The starting design is a helical minibinder of 94 residues that sits against a bacterial ketosteroid isomerase-like protein. Every structure and binding outcome described here comes from computational prediction, not from measurement.

Target sequence: MTTNEQIIREVYAAAEGASLDPDRFASLFHDDGYFLDQASGMRWTGDEVRQPIQGTASAFPDMHRELLSFYSAGDVVIVELRLQGTHQGDLMTPNGVVPPSGERFDIPCCDVFHLRDGKVSSFHCYNEFPAWLSSIVSR

Starting design: SKEESRIKEMKSFWFFAMLLGYLEKPDEIGKEKVKEYVKEDPEEGKKYVENAKKYAKENIKKTKNPERKKKYERLLKNAKEVEKLVEEELKKQK

Co-folded model of the target and the binder:
């Protein structure tokens, strides 16, 4: 396991809902490093990266990432994974709040990381979460 | 379209998550990020702010737990601050 792979495993561990550590998560990024949710186009830079993992853990306190495959080439790490959790918190939509449904999700995700000097420069998340979210909202 | 609707739902989720994230660990960065987003799309920001305010007000009335009530009061305060920015941005677009 490469040093960069070890760093990325720490990134995921800090984002686990049951053991969430937003300060640790942010510390693994450069000050100008960012997380980009490719599903929405929204991005968070530097200390802002605390926000998305705090938000997802609020709606999905058991948020878990099942890591399937790591691919490393130089300063790039690519991870195939499953995003898993249960809708246990209130969920805001454009049409209002959807209360906890108890519905689970287990959706595919591919994350692409670039690192520099042992910290994350970019984290692009390619996820299928919008389809699941829409299925809950449209009920 | 379905794709546009899914993107808006995801953005609404992130918007609310950023405001709620402030409740657990006080972090002015989350509030400032929401303001940045509102500047890009004030009409959607108005909708999201109204939803956040309504949610906060309902929960302030409902909850008996002082710690949870204080969290909802902070959410309402944050949403009202962002509302001022939304109104300013909407005036610029007239």
């Amino acid at each position: 396991m490469t040093t960069n792979e070890q760093i990325i495993r720490e990134v995921y561990a800090a984002a686990e809902g049951a053991s969430l550590d937003p300060d640790r998560f942010a510390s693994l990024f450069h000050d100008d490093g960012y997380f980009l949710d490719q599903a929405s186009g929204m991005r968070w830079t530097g200390d802002e990266v605390r926000q998305p993992i705090q938000g997802t853990a609020s709606a999905f306190p058991d948020m878990h990432r099942e890591l399937l495959s790591f691919y490393s080439a130089g300063d790039v790490v690519i991870v195939e994974l499953r995003l898993q959790g249960t809708h246990q918190g209130d969920l805001m939509t454009p049409n209002g709040v959807v209360p906890p449904s108890g519905e689970r999700f287990d959706i595919p995700c591919c994350d692409v990381f670039h690192l520099r000097d042992g910290k994350v420069s970019s984290f692009h998340c390619y996820n299928e979460f919008p389809a699941w979210l829409s299925s809950i909202v449209s009920r | 379209s379905k794709e546009e609707s899914r993107i808006k739902e995801m953005k609404s989720f992130w918007f609310f998550a950023m405001l709620l994230g402030y409740l657990e660990k006080p972090d002015e960065i989350g509030k400032e990020k929401v303001k940045e987003y509102v500047k890009e799309d004030p009409e959607e920001g108005k909708k999201y702010v109204e939803n956040a305010k309504k949610y906060a007000k309902e929960n302030i009335k409902k909850t008996k737990n002082p710690e949870r009530k204080k969290k909802y009061e902070r959410l309402l305060k944050n949403a009202k601050e962002v509302e001022k920015l939304v109104e300013e941005e909407l005036k610029k677009q007239k």

The binder's second helix lies in the middle of the interface, with Phe13 against target Thr56, Phe60 and Leu91, and Trp14 among target Asp37, Met42, Trp44, Pro52 and Thr56. Its first helix reaches the target helix around Leu133, its third lies by target Trp44 and Glu48, and its fourth follows the target stretch from Asp90 to Val97. Each design below is compared with the parent sequence, meaning the best one so far, which at first is the starting design.

The first design combines E9F and N51K and is predicted to impair binding severely. In the parent sequence, binder Glu9 hydrogen bonds to target Ser134, and binder Asn51 to the backbone of target Thr93 and Pro94. Phenylalanine cannot make the former bond, and lysine may fit the latter site poorly. The edited binder cannot be placed reliably, however, so neither edit can be singled out. Both are dropped.

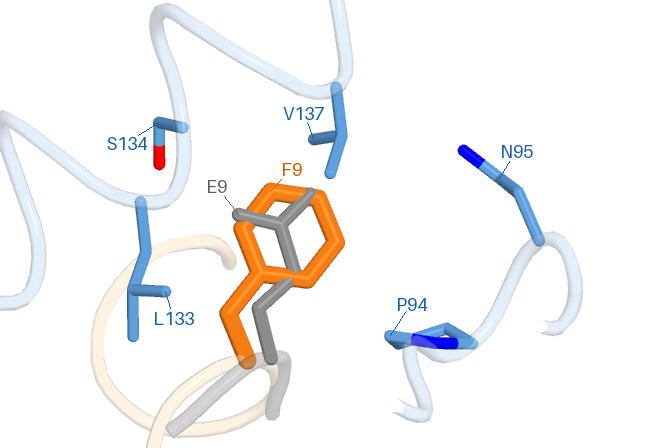
E9F near target Pro94, Leu133, Ser134 and Val137, with the old side chain gray, the new one orange and target residues blue. Throughout, dashed lines are the polar contacts of just the one model drawn; some don't hold up in repeat predictions, and the text doesn't count them.

Y72R, in the fifth helix, is strongly favored by the calculation. The tyrosine has no consistent partner on the target, whereas the arginine forms a salt bridge with target Asp90. A long, positively charged side chain suits an accessible carboxylate, and this pairing probably explains the gain, although a few contacts also shift elsewhere. Y72R becomes part of the parent sequence.

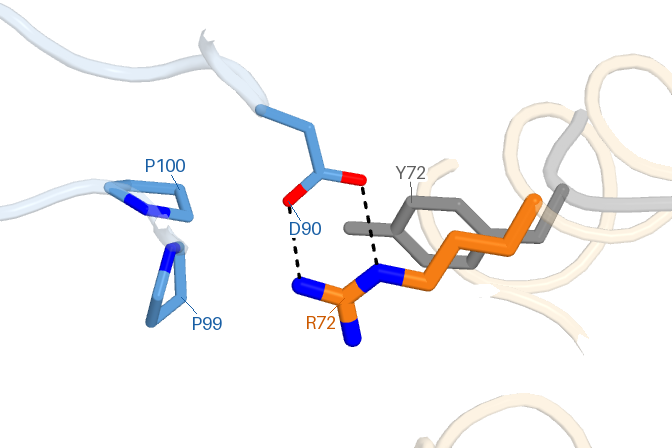
Y72R with target Asp90, Pro99 and Pro100, the old binder superimposed on the new pose.

I29S, in the third helix, is predicted to impair binding greatly. In this parent, binder Ile29 only grazes target Gln51, while the serine hydrogen bonds to it and also meets target Glu48. Binder Tyr55 loses touch with target Pro99, but the local contacts do not explain so large a penalty. An added hydrogen bond is no guarantee of a better design, and isoleucine stays.

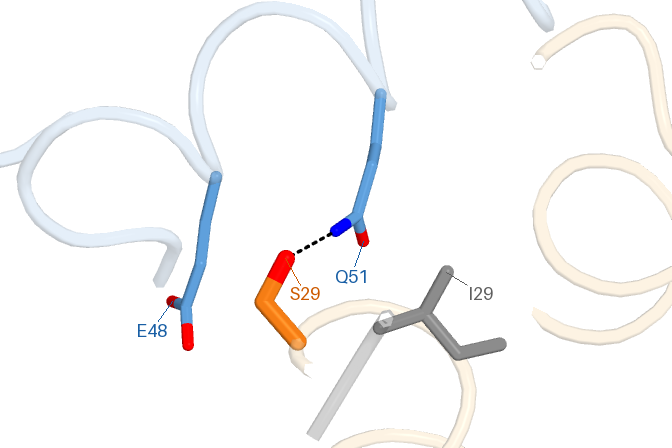
I29S with target Glu48 and Gln51, the old binder superimposed on the new pose.

S12L, in the loop before the second helix, is strongly disfavored. Binder Ser12 hydrogen bonds to the backbone of target Met92. Leucine rests against target Met92, Thr93 and Pro94 but has no hydroxyl for that bond, and binder Lys47 loses its own bond to the target Pro94 backbone. A small polar residue seems better suited to this exposed backbone, and serine is kept.

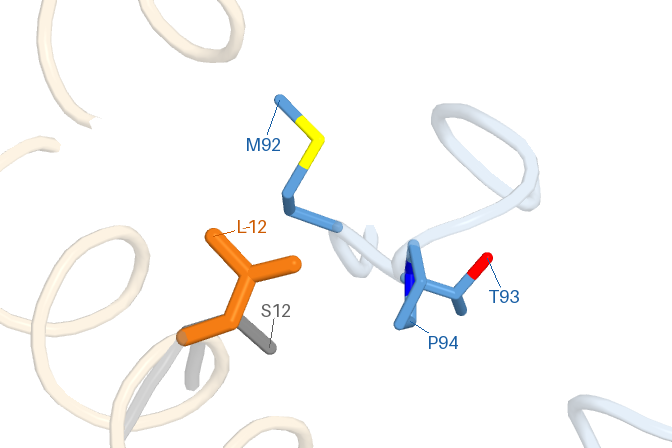
S12L beside target Met92, Thr93 and Pro94.

Together, F16L and M18G are predicted to improve binding. Binder Phe16 lies against target Asp90, Leu91, Met92 and Val97, whereas leucine settles on Met92, Thr93 and Pro94. Glycine gives up the contact of binder Met18 with target Met42 and most of that with Trp44. The binder shifts, loosening some contacts of its first helix while its Phe13 gains target Leu133 and its Trp14 gains target Thr56 and Phe129. Smaller side chains may let the second helix seat its aromatic rings more fully, though the credit cannot be divided between the edits. Both are carried forward.

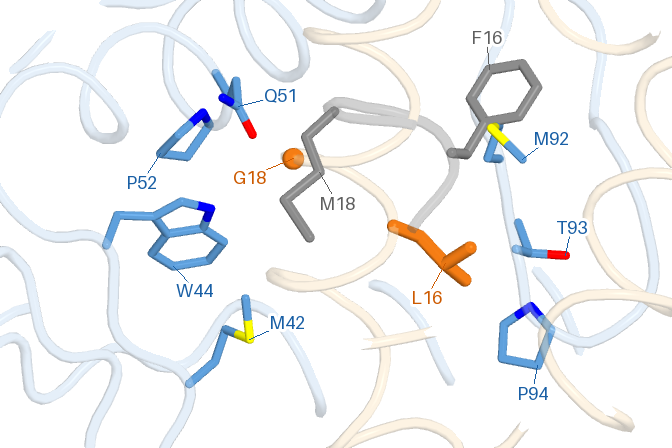
F16L and M18G with target Met42, Trp44, Gln51, Met92 and Pro94.

When I29S is made in this new parent sequence, it is again strongly disfavored and is not kept. Isoleucine and serine both touch target Asp47 and Glu48, so the visible losses lie elsewhere: binder Leu23, Lys47 and Tyr55 give up interactions with target Met92, Pro94 and Pro99, respectively. A nonpolar side chain here may help hold the binder's helices in position.

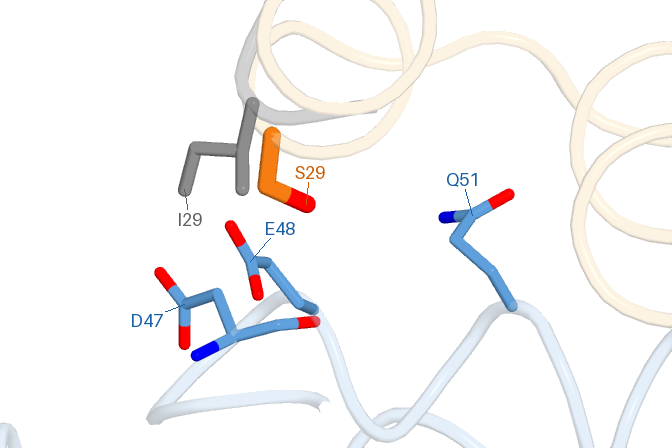
I29S beside target Asp47, Glu48 and Gln51.

A52W, in the fourth helix, is predicted to impair binding. Binder Ala52 scarcely reaches target Met92 and Val97, while tryptophan covers both, along with Asp90. Yet binder Phe13 comes away from target Thr56 and Phe60, and binder Leu23 from target Met92. The bulky ring appears to gain local contact at the expense of the central helix, so alanine remains.

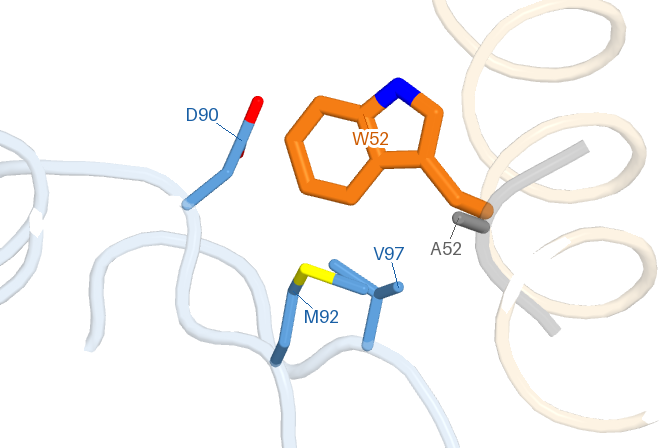
A52W beside target Asp90, Met92 and Val97.

With G18Q, the calculation predicts a large loss of binding. The glutamine lies against target Trp44 and hydrogen bonds to it, where glycine makes only glancing contact. Meanwhile binder Phe13 loses target Thr56 and Phe60, and the backbone of binder Gly21 loses its hydrogen bond to target Gln54. A side chain of this length probably props the helix away from the surface. The parent keeps glycine.

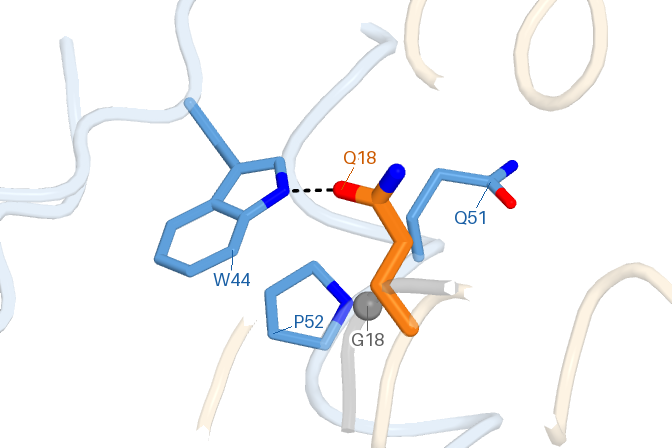
G18Q beside target Trp44, Gln51 and Pro52.

The design carrying M10K and L20R is heavily disfavored. In the parent sequence, binder Met10 touches target Pro130, and binder Leu20 lies over target Gly55, Ser58 and Met92. Both edits put positive charge where a nonpolar residue meets an uncharged surface, which could be costly because charges resist leaving water. No dependable pose emerges to test that idea or separate the edits, and neither is retained.

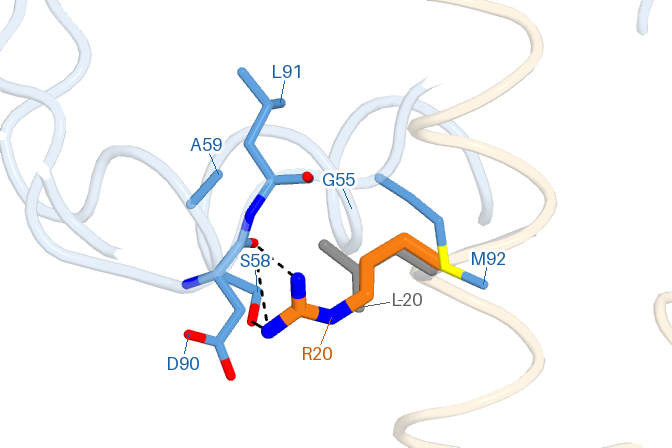
L20R near target Gly55, Ser58, Ala59 and Met92.

L16V shortens a side chain by just one carbon, yet is predicted to impair binding sharply. Binder Leu16 spans target Met92, Thr93 and Pro94, while valine reaches only Met92. Binder Phe13 also loses target Thr56 and Phe60, and binder Trp14 loses target Phe129. Leucine's particular reach and shape seem to matter, and valine's branching next to the backbone is also less comfortable in a helix. Leucine stays.

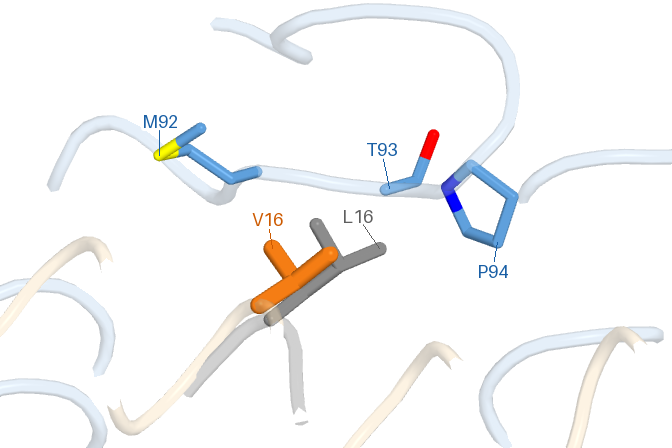
L16V beside target Met92, Thr93 and Pro94.

K33W, in the third helix, is favored by the calculation. Binder Lys33 forms a salt bridge with target Glu48 and a hydrogen bond to the backbone of target Arg43. Tryptophan trades these for broad contact with target Met42, Trp44, Glu48 and Gln51, and binder Glu36 no longer sits near the like charge of target Glu48. Covering this partly nonpolar patch, perhaps with less repulsion, seems to outweigh the lost polar bonds. K33W joins the parent sequence.

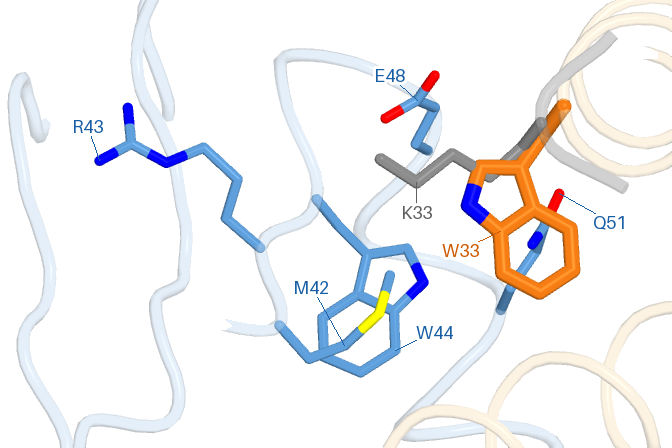
K33W with target Met42, Arg43, Trp44, Glu48 and Gln51.

G21H is predicted to impair binding severely. Binder Gly21 approaches closely enough for its backbone to hydrogen bond to target Gln54, which may leave no room for a histidine ring. That remains an inference, since the calculation finds no reliable placement for this design. Glycine is retained.

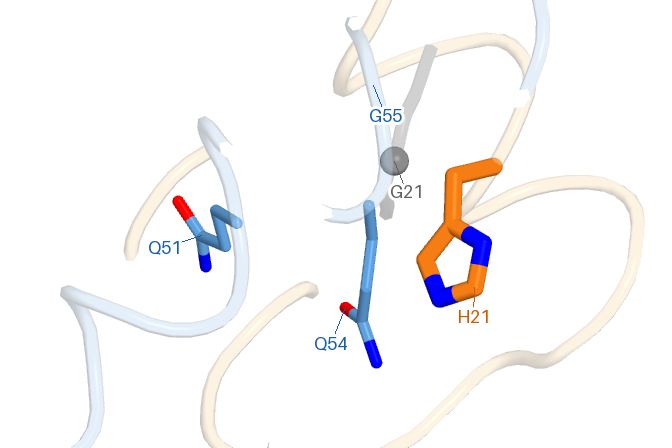
G21H near target Gln51, Gln54 and Gly55.

Pairing L16G with G18F moves bulk from one position of the second helix to another, and is strongly disfavored. Glycine keeps only a trace of leucine's contact with target Met92, and the new phenylalanine merely brushes target Gln51. The binder shifts, and its Trp14 loses target Phe35 and Phe129. Either edit could be responsible, as the single edits at these positions suggest, and both are discarded.

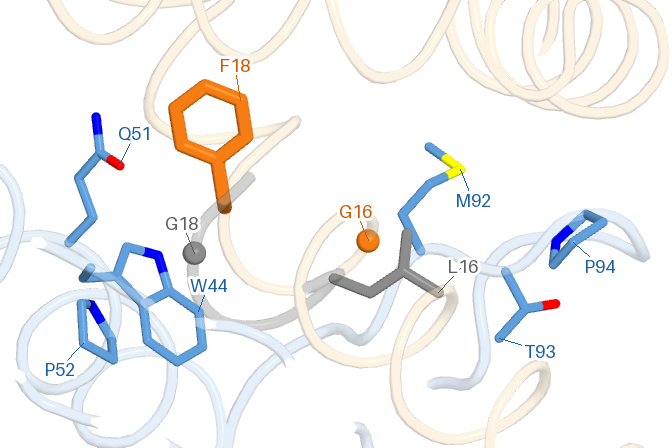
L16G and G18F with target Trp44, Gln51, Pro52, Met92 and Pro94.

For Y48I, in the fourth helix, predicted binding is much poorer. Binder Tyr48 rests on target Pro94, whereas isoleucine leaves the proline and only skims target Met92. Hydrogen bonds from binder Lys47 to the target Pro94 backbone and from binder Lys71 to target Ser58 also disappear. Aromatic rings often stack well against proline, which may be what isoleucine lacks. The parent sequence is unchanged.

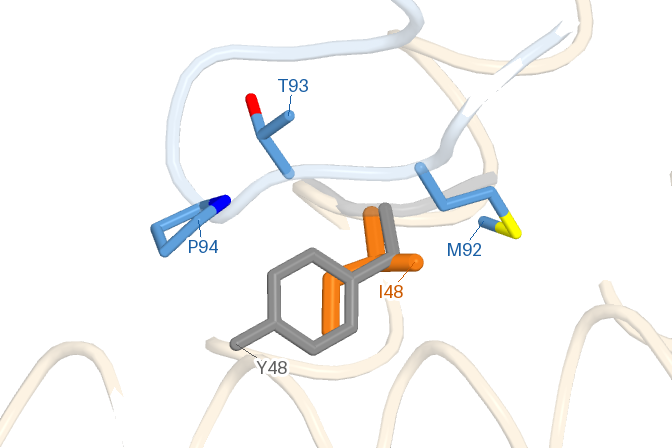
Y48I beside target Met92, Thr93 and Pro94.

I29V leaves predicted binding about the same. Valine touches target Asp47 and Glu48 just as isoleucine does. Set beside the serine designs, this suggests that binder position 29 needs a branched nonpolar side chain but can spare a carbon. With no clear gain, the parent keeps isoleucine.

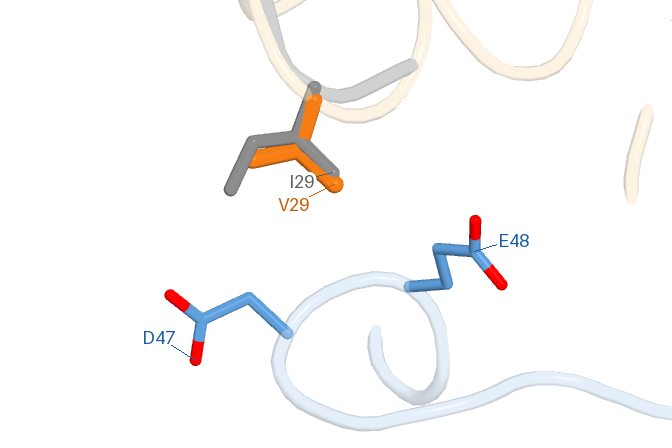
I29V beside target Asp47 and Glu48.

Y48R is disfavored by a wide margin. Like the tyrosine, arginine lies against target Pro94, and it adds a hydrogen bond to that residue's backbone. However, binder Lys47 loses its bond to the same backbone, and binder Leu23 and Asn51 part from target Met92 and Gly96. New contacts, such as binder Glu24 with target Ser58, evidently do not compensate. Both replacements point to a preference for the aromatic ring, and tyrosine stays.

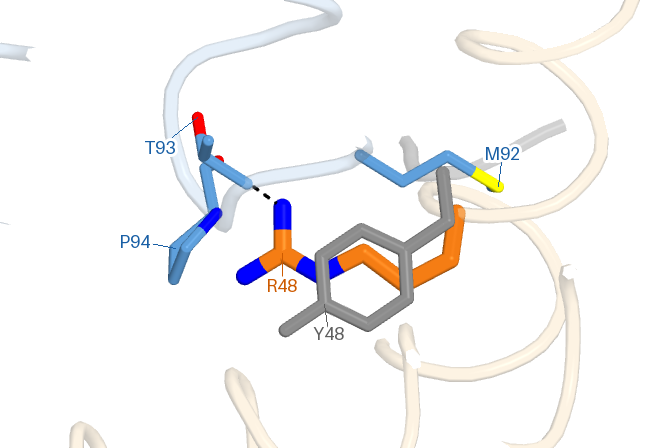
Y48R beside target Met92, Thr93 and Pro94.

N51K and Y55E in combination are predicted to impair binding greatly. Binder Asn51 sits against target Gly96, which lysine hardly reaches. Binder Tyr55 hydrogen bonds to target Asp90 and covers Val97 and Pro99; glutamate instead meets target Gly96 and Val97, bonding to the latter's backbone. Losing the ring and bringing negative charge toward Asp90 could both hurt, but the lysine's share is unknown. Neither edit is kept.

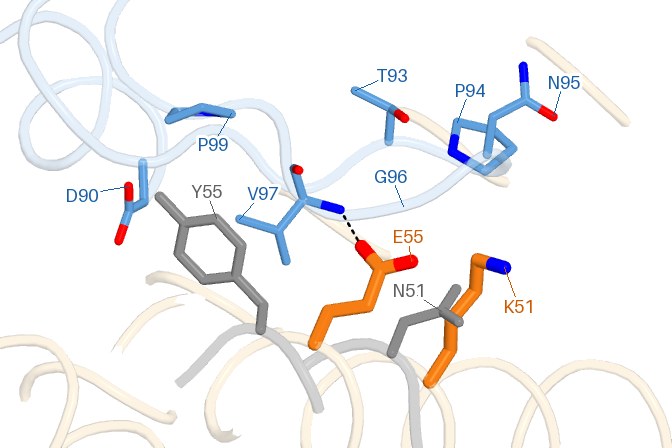
N51K and Y55E with target Asp90, Pro94, Gly96, Val97 and Pro99.

F15I, in the second helix, is strongly disfavored by the calculation. Isoleucine preserves the phenylalanine's contact with target Met42 and adds Ser40, with a few further gains elsewhere. But binder Leu16, Leu19 and Leu20 all lose target Met92. The altered shape may tilt the helix away from that methionine, and phenylalanine is retained.

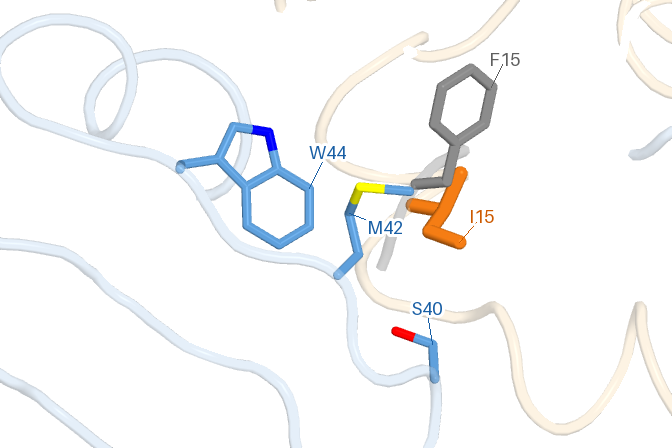
F15I beside target Ser40, Met42 and Trp44.

The best design overall carries F16L, M18G, K33W and Y72R. It is strongly favored over the starting design, and its interface is predicted with confidence.

Final sequence: SKEESRIKEMKSFWFLAGLLGYLEKPDEIGKEWVKEYVKEDPEEGKKYVENAKKYAKENIKKTKNPERKKKRERLLKNAKEVEKLVEEELKKQK

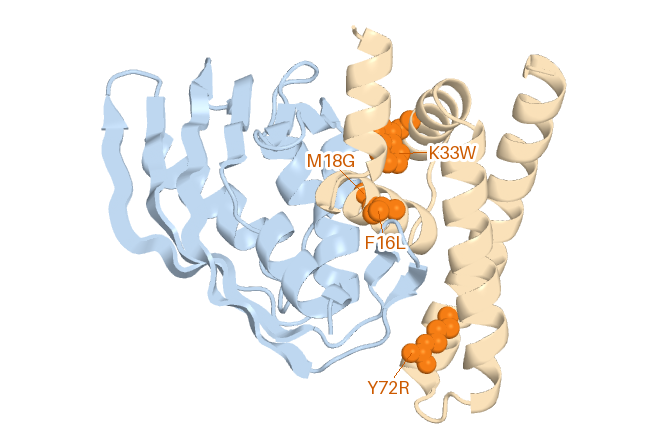
The whole final complex, with the target pale blue, the binder pale orange and side chains that differ from the start as orange spheres.

Against this target, the predictions favor a closely seated, largely nonpolar central helix. Binder Phe13 and Trp14 set their rings into the surface lined by target Phe35, Trp44, Thr56, Phe60 and Phe129, while binder Phe15 meets target Met42. Binder leucines 16, 19, 20 and 23 gather around target Met92, and glycines 18 and 21 appear to let the helix lie close. Around this center, the favored binder has tryptophan at 33 over target Met42 and Trp44, isoleucine or valine at 29, serine at 12, tyrosine at 48 on target Pro94, and Tyr55 and a positively charged Arg72 beside target Asp90.

The predictions argue against bulk at binder positions 12, 18, 21 and 52, shortening Leu16, serine at 29, and removing the rings at 15 and 48. Less certainly, because the edits come in pairs, they also disfavor phenylalanine at 9 and the charges tried at 10, 20, 51 and 55. Above all, they favor edits that keep the central helix seated over those that add a local contact while disturbing it.